# Tuning an antibody against a DUF3168 protein

The target is a DUF3168 domain-containing protein from Hyphomicrobiales bacteria, and the sequence used here may be a single domain of it.

Target sequence: MAVDLSRPLKAAIVDHIAADPGVLAFVPLDRIYAMSPPANPVWPFIRYGSPITGGFEATCWNGSTTRVTIHAFAETKTTYAGEDRALDIAAAIVNAMGSFAPDGLGVIECEWLQTRCIQEDGEADRWHSITEFDVTVIKTV

The site combines a helical stretch, the loop that follows it and neighbouring loops. The binder is an antibody Fv, made of heavy and light variable domains.

Starting binder: VH: QVQLQQWGAGLLKPSETLSLTCAVYGGSLSGYQSSWIRQPPGKGLEWIGEIYSRGITNYNPSLKSRVTMSVDTSKNQFSLKVSSVTAADTAVYFCARGGDPEISPAVWGKGTTVTVSS VL: QSVLTQPPSASGTPGQRVSISCSGSSSNIGSLPVWWYQQLPGTAPKLLIFENKYRPSGVPDRFSGSKSGTSASLAISGLRSEDEADYYCAALDSGTASWVFGTGTKVTVL

In silico complex, binder last:
């Protein structure tokens, strides 16, 4: 019987990203959100996106495959372009997820699918990267 | 513009607890790391640790057993305690906050001289 | 733990270019960005360069930073008497999850 692991997976991913030195070199811990950010967040920041979860079954194991999106928001400064910064943060996220192995979840697969970067509607100086993964996990113990 | 003011007792005896406080003016603690760094006389800079507005801390491993930081967001202040001090803890102690876009210690207090006597 | 090594001193005459090296390891400079701080005598450090090469607002463009492999460099072109100070590199270290500072370089203007 497949098991929906969306919530424990979200917590594990957010904790993993928030502990990664490569990510923290761009985005302070206070700006990494598991939920909607405050109404006027300090930029740049990271937000866990709305996941899409399906079941996973194998002979001895049950779990879920979740399409995970992780969003990075950056604005242009005199020192760098917001698009470049959003992509640099996305690359750090991809690198961090390469070592994703949380306690309490067995990671069967964590596949980076794509990264795309879009300009925020009506905001010439604000950019947003969306990094997608397929993450298949089973409950251990 | 953001400014940091720091205060605390500057003269301690061995085994006492060092206690320092830093207040942020012209800005907020939320969304930034808040740090303590020290400099022994005639020596280089040593990072002590950082705290976030949600209370999460990250300490220098060599000091971790003796260091406690706290934050009071309602007062826009953060604090450092170092227990069981010795002469080796004699230093100028700086508070600092991250900047925008700078995520390292960017805006610094003026420093507090702490002397541990025998 | 000071794992970033700098020369203890450097000097130049006004108008010259001075370079300061910062040597680290794969767990810090080799994989993570470098910051530079200027400390004038009797004052708190001031952030001079962030993320290898960017200058904060108000830092003149005669200060520049670069990184190659596990080493970083700060260059001061057009050296001035007010540049006489101690300079520190800094980086996050992935092994300790801590900021580490360099040993410091005293720049003297002759």
């Amino acid at each position: 019987m497949a098991v929906d692991l969306s919530r424990p997976l979200k917590a594990a991913i957010v904790d993993h990203i928030a502990a990664d030195p490569g990510v923290l070199a761009f985005v302070p811990l206070d700006r990494i959100y598991a939920m909607s950010p405050p109404a006027n967040p300090v930029w740049p920041f990271i937000r866990y996106g709305s996941p899409i979860t399906g079941g996973f079954e194998a002979t001895c194991w049950n779990g879920s495959t979740t399409r995970v999106t992780i969003h990075a928001f950056a604005e242009t400064k005199t020192t760098y372009a917001g698009e470049d910064r959003a992509l640099d943060i996305a690359a750090a996220i991809v690198n961090a997820m390469g070592s994703f192995a949380p306690d309490g979840l067995g990671v069967i697969e964590c596949e980076w699918l794509q990264t795309r970067c879009i300009q925020e509607d009506g905001e010439a100086d604000r950019w947003h990267s969306i990094t997608e993964f397929d993450v298949t996990v089973i409950k251990t113990v | 513009q953001v400014q940091l003011q720091q205060w605390g007792a500057g003269l301690l005896k061995p085994s006492e607890t060092l206690s320092l406080t830093c207040a942020v003016y012209g800005g907020s603690l939320s969304g930034y790391q808040s740090s303590w760094i020290r400099q022994p006389p005639g020596k280089g800079l040593e990072w002590i640790g950082e705290i976030y507005s949600r209370g999460i801390t990250n300490y220098n491993p060599s000091l971790k057993s003796r260091v406690t930081m706290s934050v009071d967001t309602s007062k826009n202040q953060f604090s450092l305690k170092v227990s069981s001090v010795t002469a080796a803890d004699t230093a100028v102690y700086f508070c600092a906050r991250g900047g925008d876009p700078e995520i390292s210690p960017a805006v610094w207090g003026k420093g507090t001289t702490v002397t541990v006597s025998s | 733990q000071s794992v970033l090594t700098q020369p203890p001193s450097a000097s130049g005459t006004p108008g010259q270019r001075v370079s300061i090296s910062c040597s680290g390891s794969s767990s810090n400079i080799g994989s993570l960005p470098v910051w530079w701080y200027q400390q004038l005598p009797g004052t708190a450090p001031k952030l001079l360069i962030f993320e290898n090469k960017y200058r904060p607002s108000g830092v003149p463009d005669r200060f520049s930073g670069s990184k190659s492999g596990t080493s970083a460099s700060l260059a001061i072109s057009g050296l001035r008497s007010e540049d006489e100070a101690d300079y520190y590199c800094a980086a996050l270290d992935s092994g300790t999850a801590s900021w580490v500072f360099g040993t410091g370089t005293k720049v003297t203007v002759l």

On the target, the site takes in P21, A25 and F26 in the helical stretch, V27 to I32 in the following loop, V42, and a patch containing K77, T79, Y80 and R85. Binder residues carry H: or L: for heavy or light chain, and target residues have no prefix. Numbering runs sequentially along each chain and follows no antibody scheme.

Every binding verdict and structure here is computed, not measured. Each design is built on, and compared with, the best so far, called the baseline.

## 1. H:L29→K + H:S30→F

How does H:L29→K + H:S30→F stack up against the starting binder?

Prediction: Behind it.

Both original CDR-H1 residues only graze the target, H:L29 at D30 and H:S30 at D30 and V42. The variant cannot be placed reliably, so contacts do not explain the loss. One possibility is that the substitutions disturb the loop's shape.

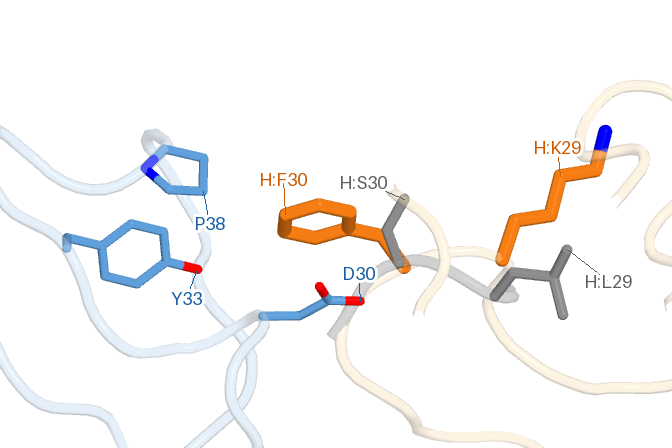
H:L29→K + H:S30→F near D30, Y33 and P38, with old side chains in gray, new ones in orange and target residues in blue. These views use one predicted model apiece and draw its polar contacts as dashes; the text counts only contacts that most of the models share.

## 2. L:P33→F

Is L:P33→F better, worse or a tie?

Prediction: Better.

In CDR-L1, the proline rests against A25. Phenylalanine keeps that contact and also reaches F26, while H:R54 gains packing with L29 and L:L92 with P21. The larger nonpolar ring probably covers this hydrophobic patch more fully. This design becomes the baseline.

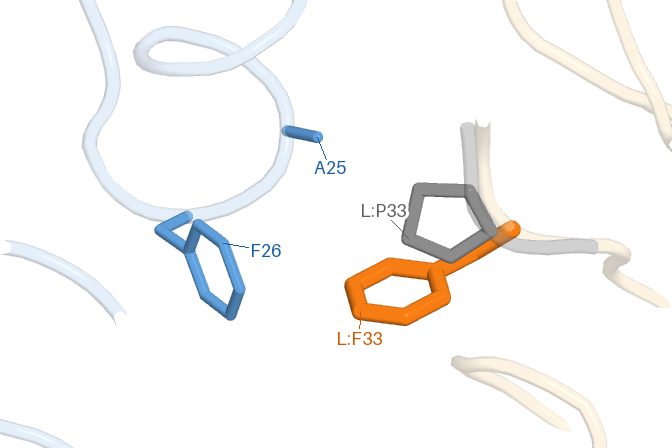
L:P33→F beside target residues A25 and F26.

## 3. H:Y52→R

Is H:Y52→R expected to gain or lose affinity?

Prediction: It loses a great deal.

The CDR-H2 tyrosine lies across P28, L29 and D30. With arginine there, no dependable bound structure emerges. An acidic neighbour like D30 might seem to invite a positive charge, but this spot appears to prefer tyrosine's broad ring.

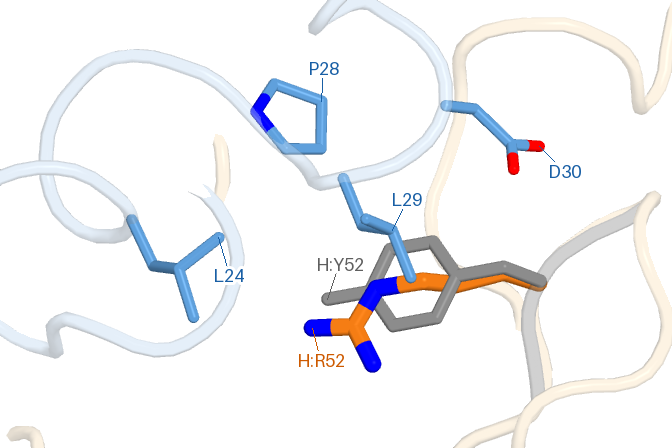
H:Y52→R with target residues L24, P28, L29 and D30.

## 4. H:G31→A + H:S104→K

Where does H:G31→A + H:S104→K stand relative to the baseline?

Prediction: Ahead of it.

H:G31 makes backbone hydrogen bonds to D30 and R31. Alanine keeps only the bond to R31 but adds packing against R31 and V42. In CDR-H3, H:S104 has no consistent contact, and lysine just brushes L24. Next door, H:I103 picks up F26 and V27, while H:R54 stops packing against L29.

The added packing may explain the gain, though neither substitution can be credited alone. Both are carried forward.

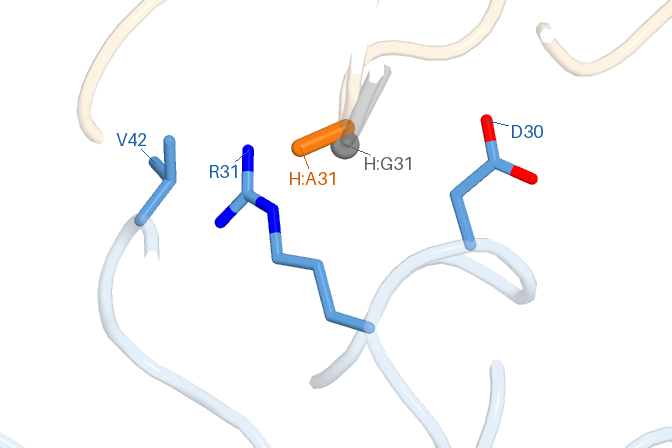
H:G31→A among target residues D30, R31 and V42.

## 5. H:A31→G + L:E51→L

Which label fits H:A31→G + L:E51→L: better, worse or tie?

Prediction: Tie.

Glycine keeps the backbone bond to R31 but gives up alanine's packing. In CDR-L2, leucine trades the glutamate's salt bridge with R85 for nonpolar contact with A25, F26 and Y80, and R85 pairs with H:D100 instead. H:I103 loses V27, and L:F50 and L:Y54 lose T79. Gains and losses plausibly cancel, and the baseline stays.

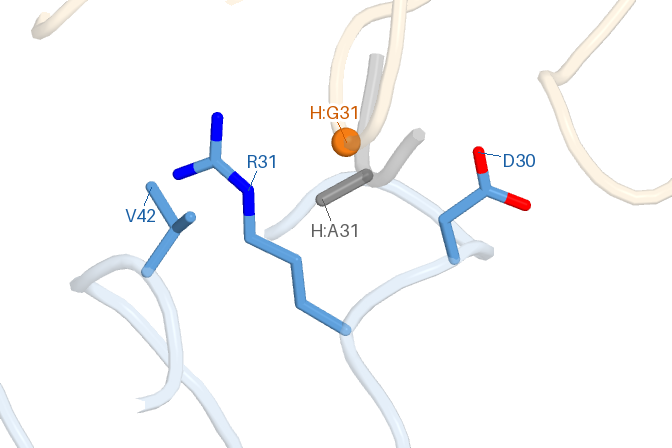
H:A31→G with target residues D30, R31 and V42.

## 6. H:Y52→K + L:F33→L

Does predicted affinity rise or fall with H:Y52→K + L:F33→L?

Prediction: It falls sharply.

Two rings disappear together, the tyrosine over P28, L29 and D30 and the phenylalanine over A25 and F26. The resulting complex is too uncertain to read. The outcome echoes design 3, which also puts a positive charge in place of H:Y52, but the leucine may share the responsibility.

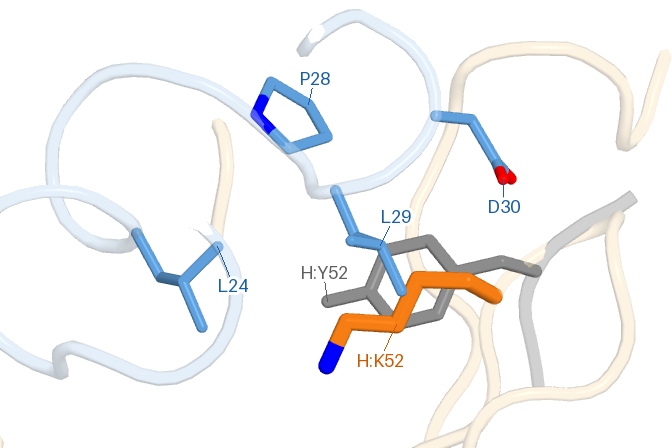
H:Y52→K near target residues L24, P28, L29 and D30.

## 7. L:F33→Y

How does L:F33→Y compare with the baseline on modelled binding?

Prediction: Behind it.

Phenylalanine touches both A25 and F26, whereas tyrosine holds only F26. The two differ by a hydroxyl group, which may be awkward to accommodate on this nonpolar patch and shift the ring away from A25. Being aromatic is apparently not enough here.

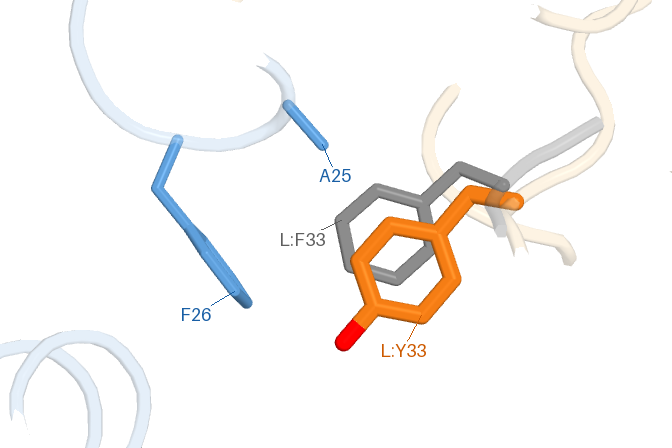
L:F33→Y next to target residues A25 and F26.

## 8. H:R54→S + H:I103→S

Would you call H:R54→S + H:I103→S better, worse or a tie?

Prediction: Worse.

In CDR-H2, H:R54 lies against D30, forms a salt bridge with it and hydrogen-bonds to the backbone of L29, D30 and I32. Serine hardly reaches D30. H:I103 spans A25 through P28, and its replacement offers just a hydrogen bond to the A25 backbone.

H:G99 gains a backbone bond to R31, but that seems too little to replace a charge pair and a broad hydrophobic contact.

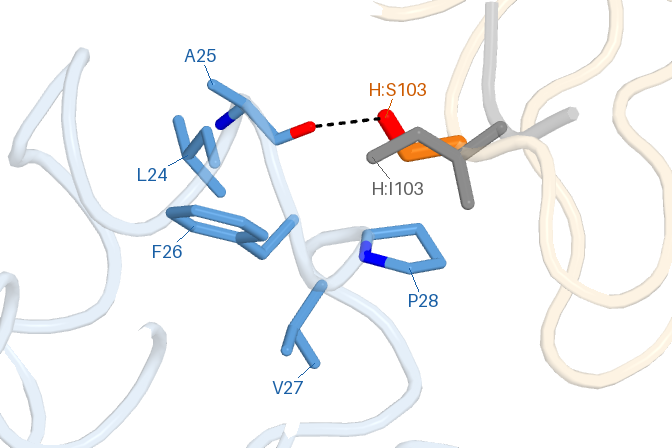
H:I103→S along the target stretch from L24 to P28.

## 9. H:A31→G + H:Q33→E

Should we expect H:A31→G + H:Q33→E to gain or lose affinity?

Prediction: It gains affinity.

Glycine drops the packing against R31 and V42 but again makes backbone bonds to both D30 and R31. Neither H:Q33 nor H:E33 holds a lasting contact, and H:Y52 loses P28.

The contacts do not clearly explain the gain. Glutamate might act through longer-range electrostatics or loop shape, but it is not tested alone. Both substitutions enter the baseline.

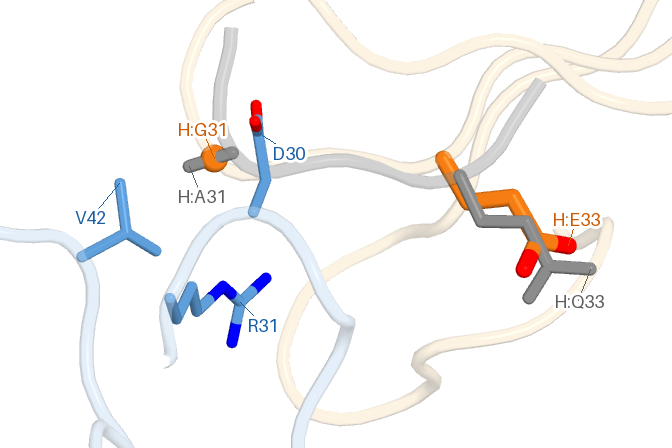
H:A31→G + H:Q33→E with target residues D30, R31 and V42.

## 10. H:I103→P + L:F33→P

Does H:I103→P + L:F33→P land ahead of the baseline, behind it or level?

Prediction: Far behind it.

Replacing H:I103 with proline keeps F26 and P28 but loses A25, while the light-chain proline keeps A25 but loses F26. H:R54 also gives up its packing and backbone bond at D30, although H:G99 gains a backbone bond to R31.

Thinner coverage of the hydrophobic patch is a likely cause. Design 2 already favors L:F33 over proline, and a new proline could also constrain CDR-H3.

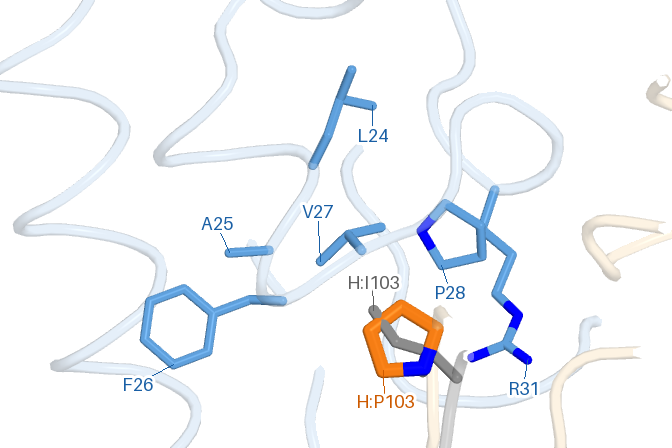
H:I103→P with target residues L24 to P28 and R31.

## 11. L:Y54→F

Better, worse or tie: which describes L:Y54→F?

Prediction: Tie.

Either ring at this CDR-L2 position sits against T79. Removing the hydroxyl leaves that contact intact, suggesting that the group contributes little here. The baseline keeps its tyrosine.

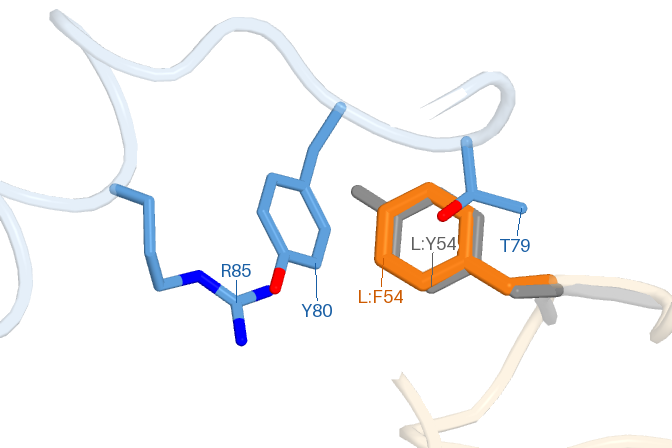
L:Y54→F near target residues T79, Y80 and R85.

## 12. H:Y52→H + H:R54→G

What happens to computed affinity with H:Y52→H + H:R54→G?

Prediction: It drops steeply.

In the baseline, H:Y52 covers L29 and D30, and H:R54 holds D30 through packing, a salt bridge and a bond to its backbone. The variant yields no trustworthy placement. Histidine is smaller and more polar than tyrosine, and glycine has no side chain, so the pair probably removes much of CDR-H2's hold on this loop.

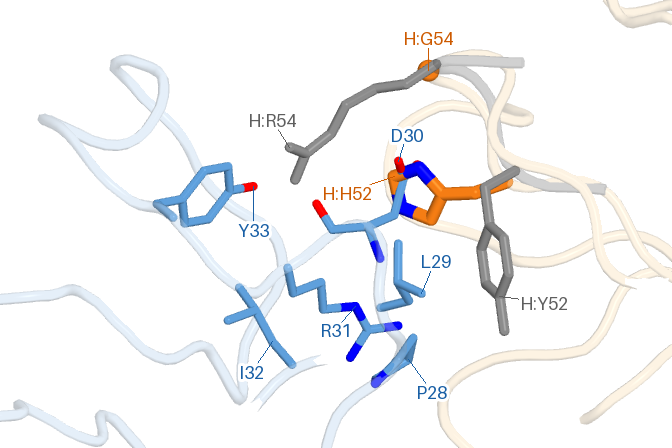
H:Y52→H + H:R54→G laid onto the baseline's pose, with target residues P28 to Y33.

## 13. L:E51→Q + L:Y54→H

How does L:E51→Q + L:Y54→H fare against the baseline?

Prediction: Far behind it.

Glutamine replaces the salt bridge to R85 with hydrogen bonds to R85 and the A25 backbone. Histidine stays against T79 and adds a bond to its backbone. Elsewhere, packing is lost between H:R54 and D30 and between H:I103 and A25.

New hydrogen bonds need not help, since polar groups must give up water to form them. Here they seem not to repay the lost charge pair and packing.

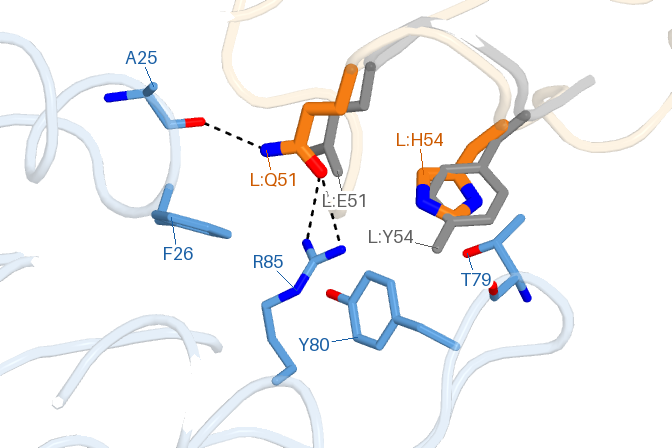
L:E51→Q + L:Y54→H with target residues A25, F26, T79, Y80 and R85.

## 14. H:P101→R + L:E51→Y

Does H:P101→R + L:E51→Y rate as better, worse or a tie?

Prediction: Much worse.

In CDR-H3, H:P101 nestles against K77 and Y80, whereas arginine hydrogen-bonds to T78. The new tyrosine contacts A25 and F26 and bonds to the A25 backbone, but the salt bridge to R85 is gone. H:D100 loses its salt bridge with K77, though it escapes the like charge of E75 and gains a backbone bond to R31. H:I103 loses A25.

Adding a positive charge and removing a negative one probably suits the K77 and R85 patch poorly, but the two effects cannot be separated.

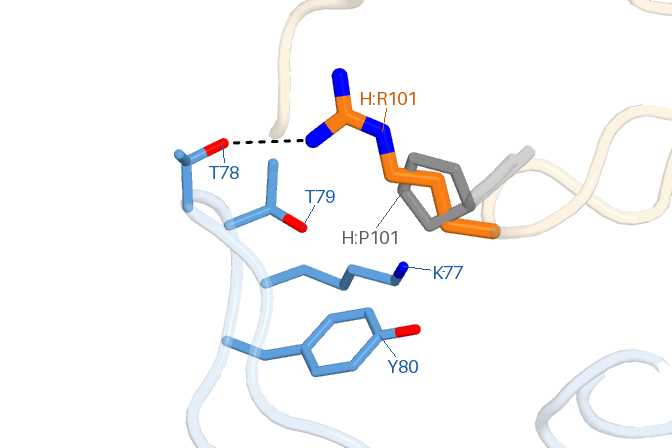
H:P101→R beside target residues K77, T78, T79 and Y80.

## 15. H:R54→G + H:P101→V

Is H:R54→G + H:P101→V predicted to lose or gain affinity?

Prediction: It loses affinity.

Glycine only skims D30, forfeiting arginine's salt bridge, hydrogen bond and packing. Valine preserves proline's contacts with K77 and Y80. H:D100 leaves K77 and E75 and meets V42, and both it and H:G99 gain backbone bonds to R31. The lost salt bridges are a plausible cause, and either substitution could contribute.

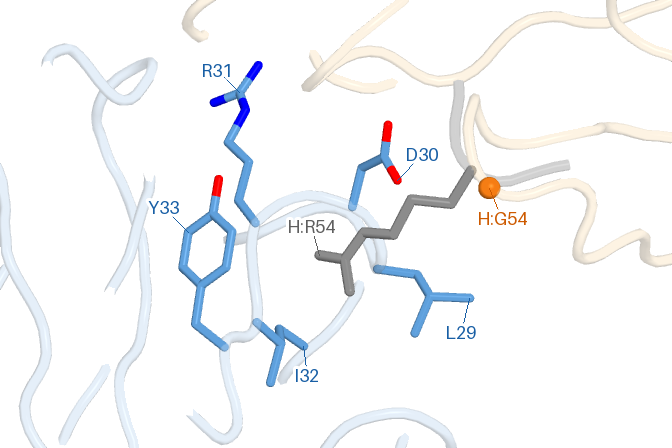
H:R54→G with target residues L29 to Y33.

## What this target wants from a binder

The best overall is design 9, which has a confidently modelled interface and is predicted to bind far better than the start. It carries L:P33→F, H:S104→K and H:Q33→E, with H:G31 restored.

Final binder: VH: QVQLQQWGAGLLKPSETLSLTCAVYGGSLSGYESSWIRQPPGKGLEWIGEIYSRGITNYNPSLKSRVTMSVDTSKNQFSLKVSSVTAADTAVYFCARGGDPEIKPAVWGKGTTVTVSS VL: QSVLTQPPSASGTPGQRVSISCSGSSSNIGSLFVWWYQQLPGTAPKLLIFENKYRPSGVPDRFSGSKSGTSASLAISGLRSEDEADYYCAALDSGTASWVFGTGTKVTVL

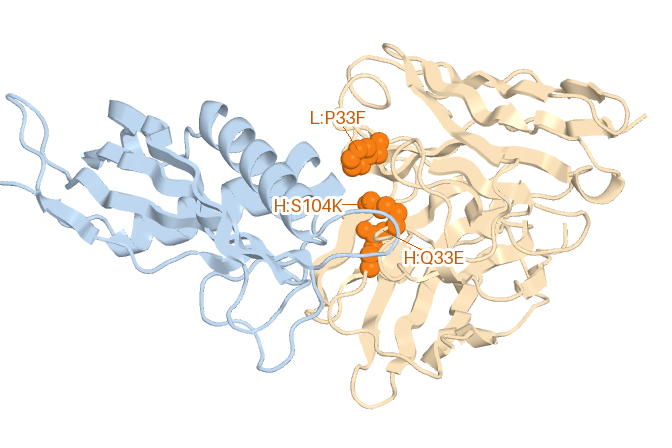
The final complex, with the target in pale blue, the binder in pale orange and side chains that differ from the start as orange spheres.

The predictions favor hydrophobic cover over A25, F26 and P28, supplied by L:F33 and H:I103. The phenylalanine has the cleanest evidence, beating both proline and tyrosine in single substitutions. At L29 and D30, they favor the ring of H:Y52 beside the long, positive side chain of H:R54, supported by hydrogen bonds from H:S53 and the H:G31 backbone.

Across the site, the favored design pairs H:D100 with K77 and L:E51 with R85, and sets compact H:P101 against K77 and Y80. The L:E51 salt bridge may be replaceable, since a design with leucine there ties while H:D100 takes over R85. Against T79, L:Y54 and phenylalanine do about equally well. H:E33 and H:K104 belong to improved designs, but their individual roles are unresolved.

The predictions argue against a positive residue in place of H:Y52. They also disfavor the paired changes that shrink H:R54 or H:I103, or that leave R85 without an acidic partner, even when new hydrogen bonds appear in exchange.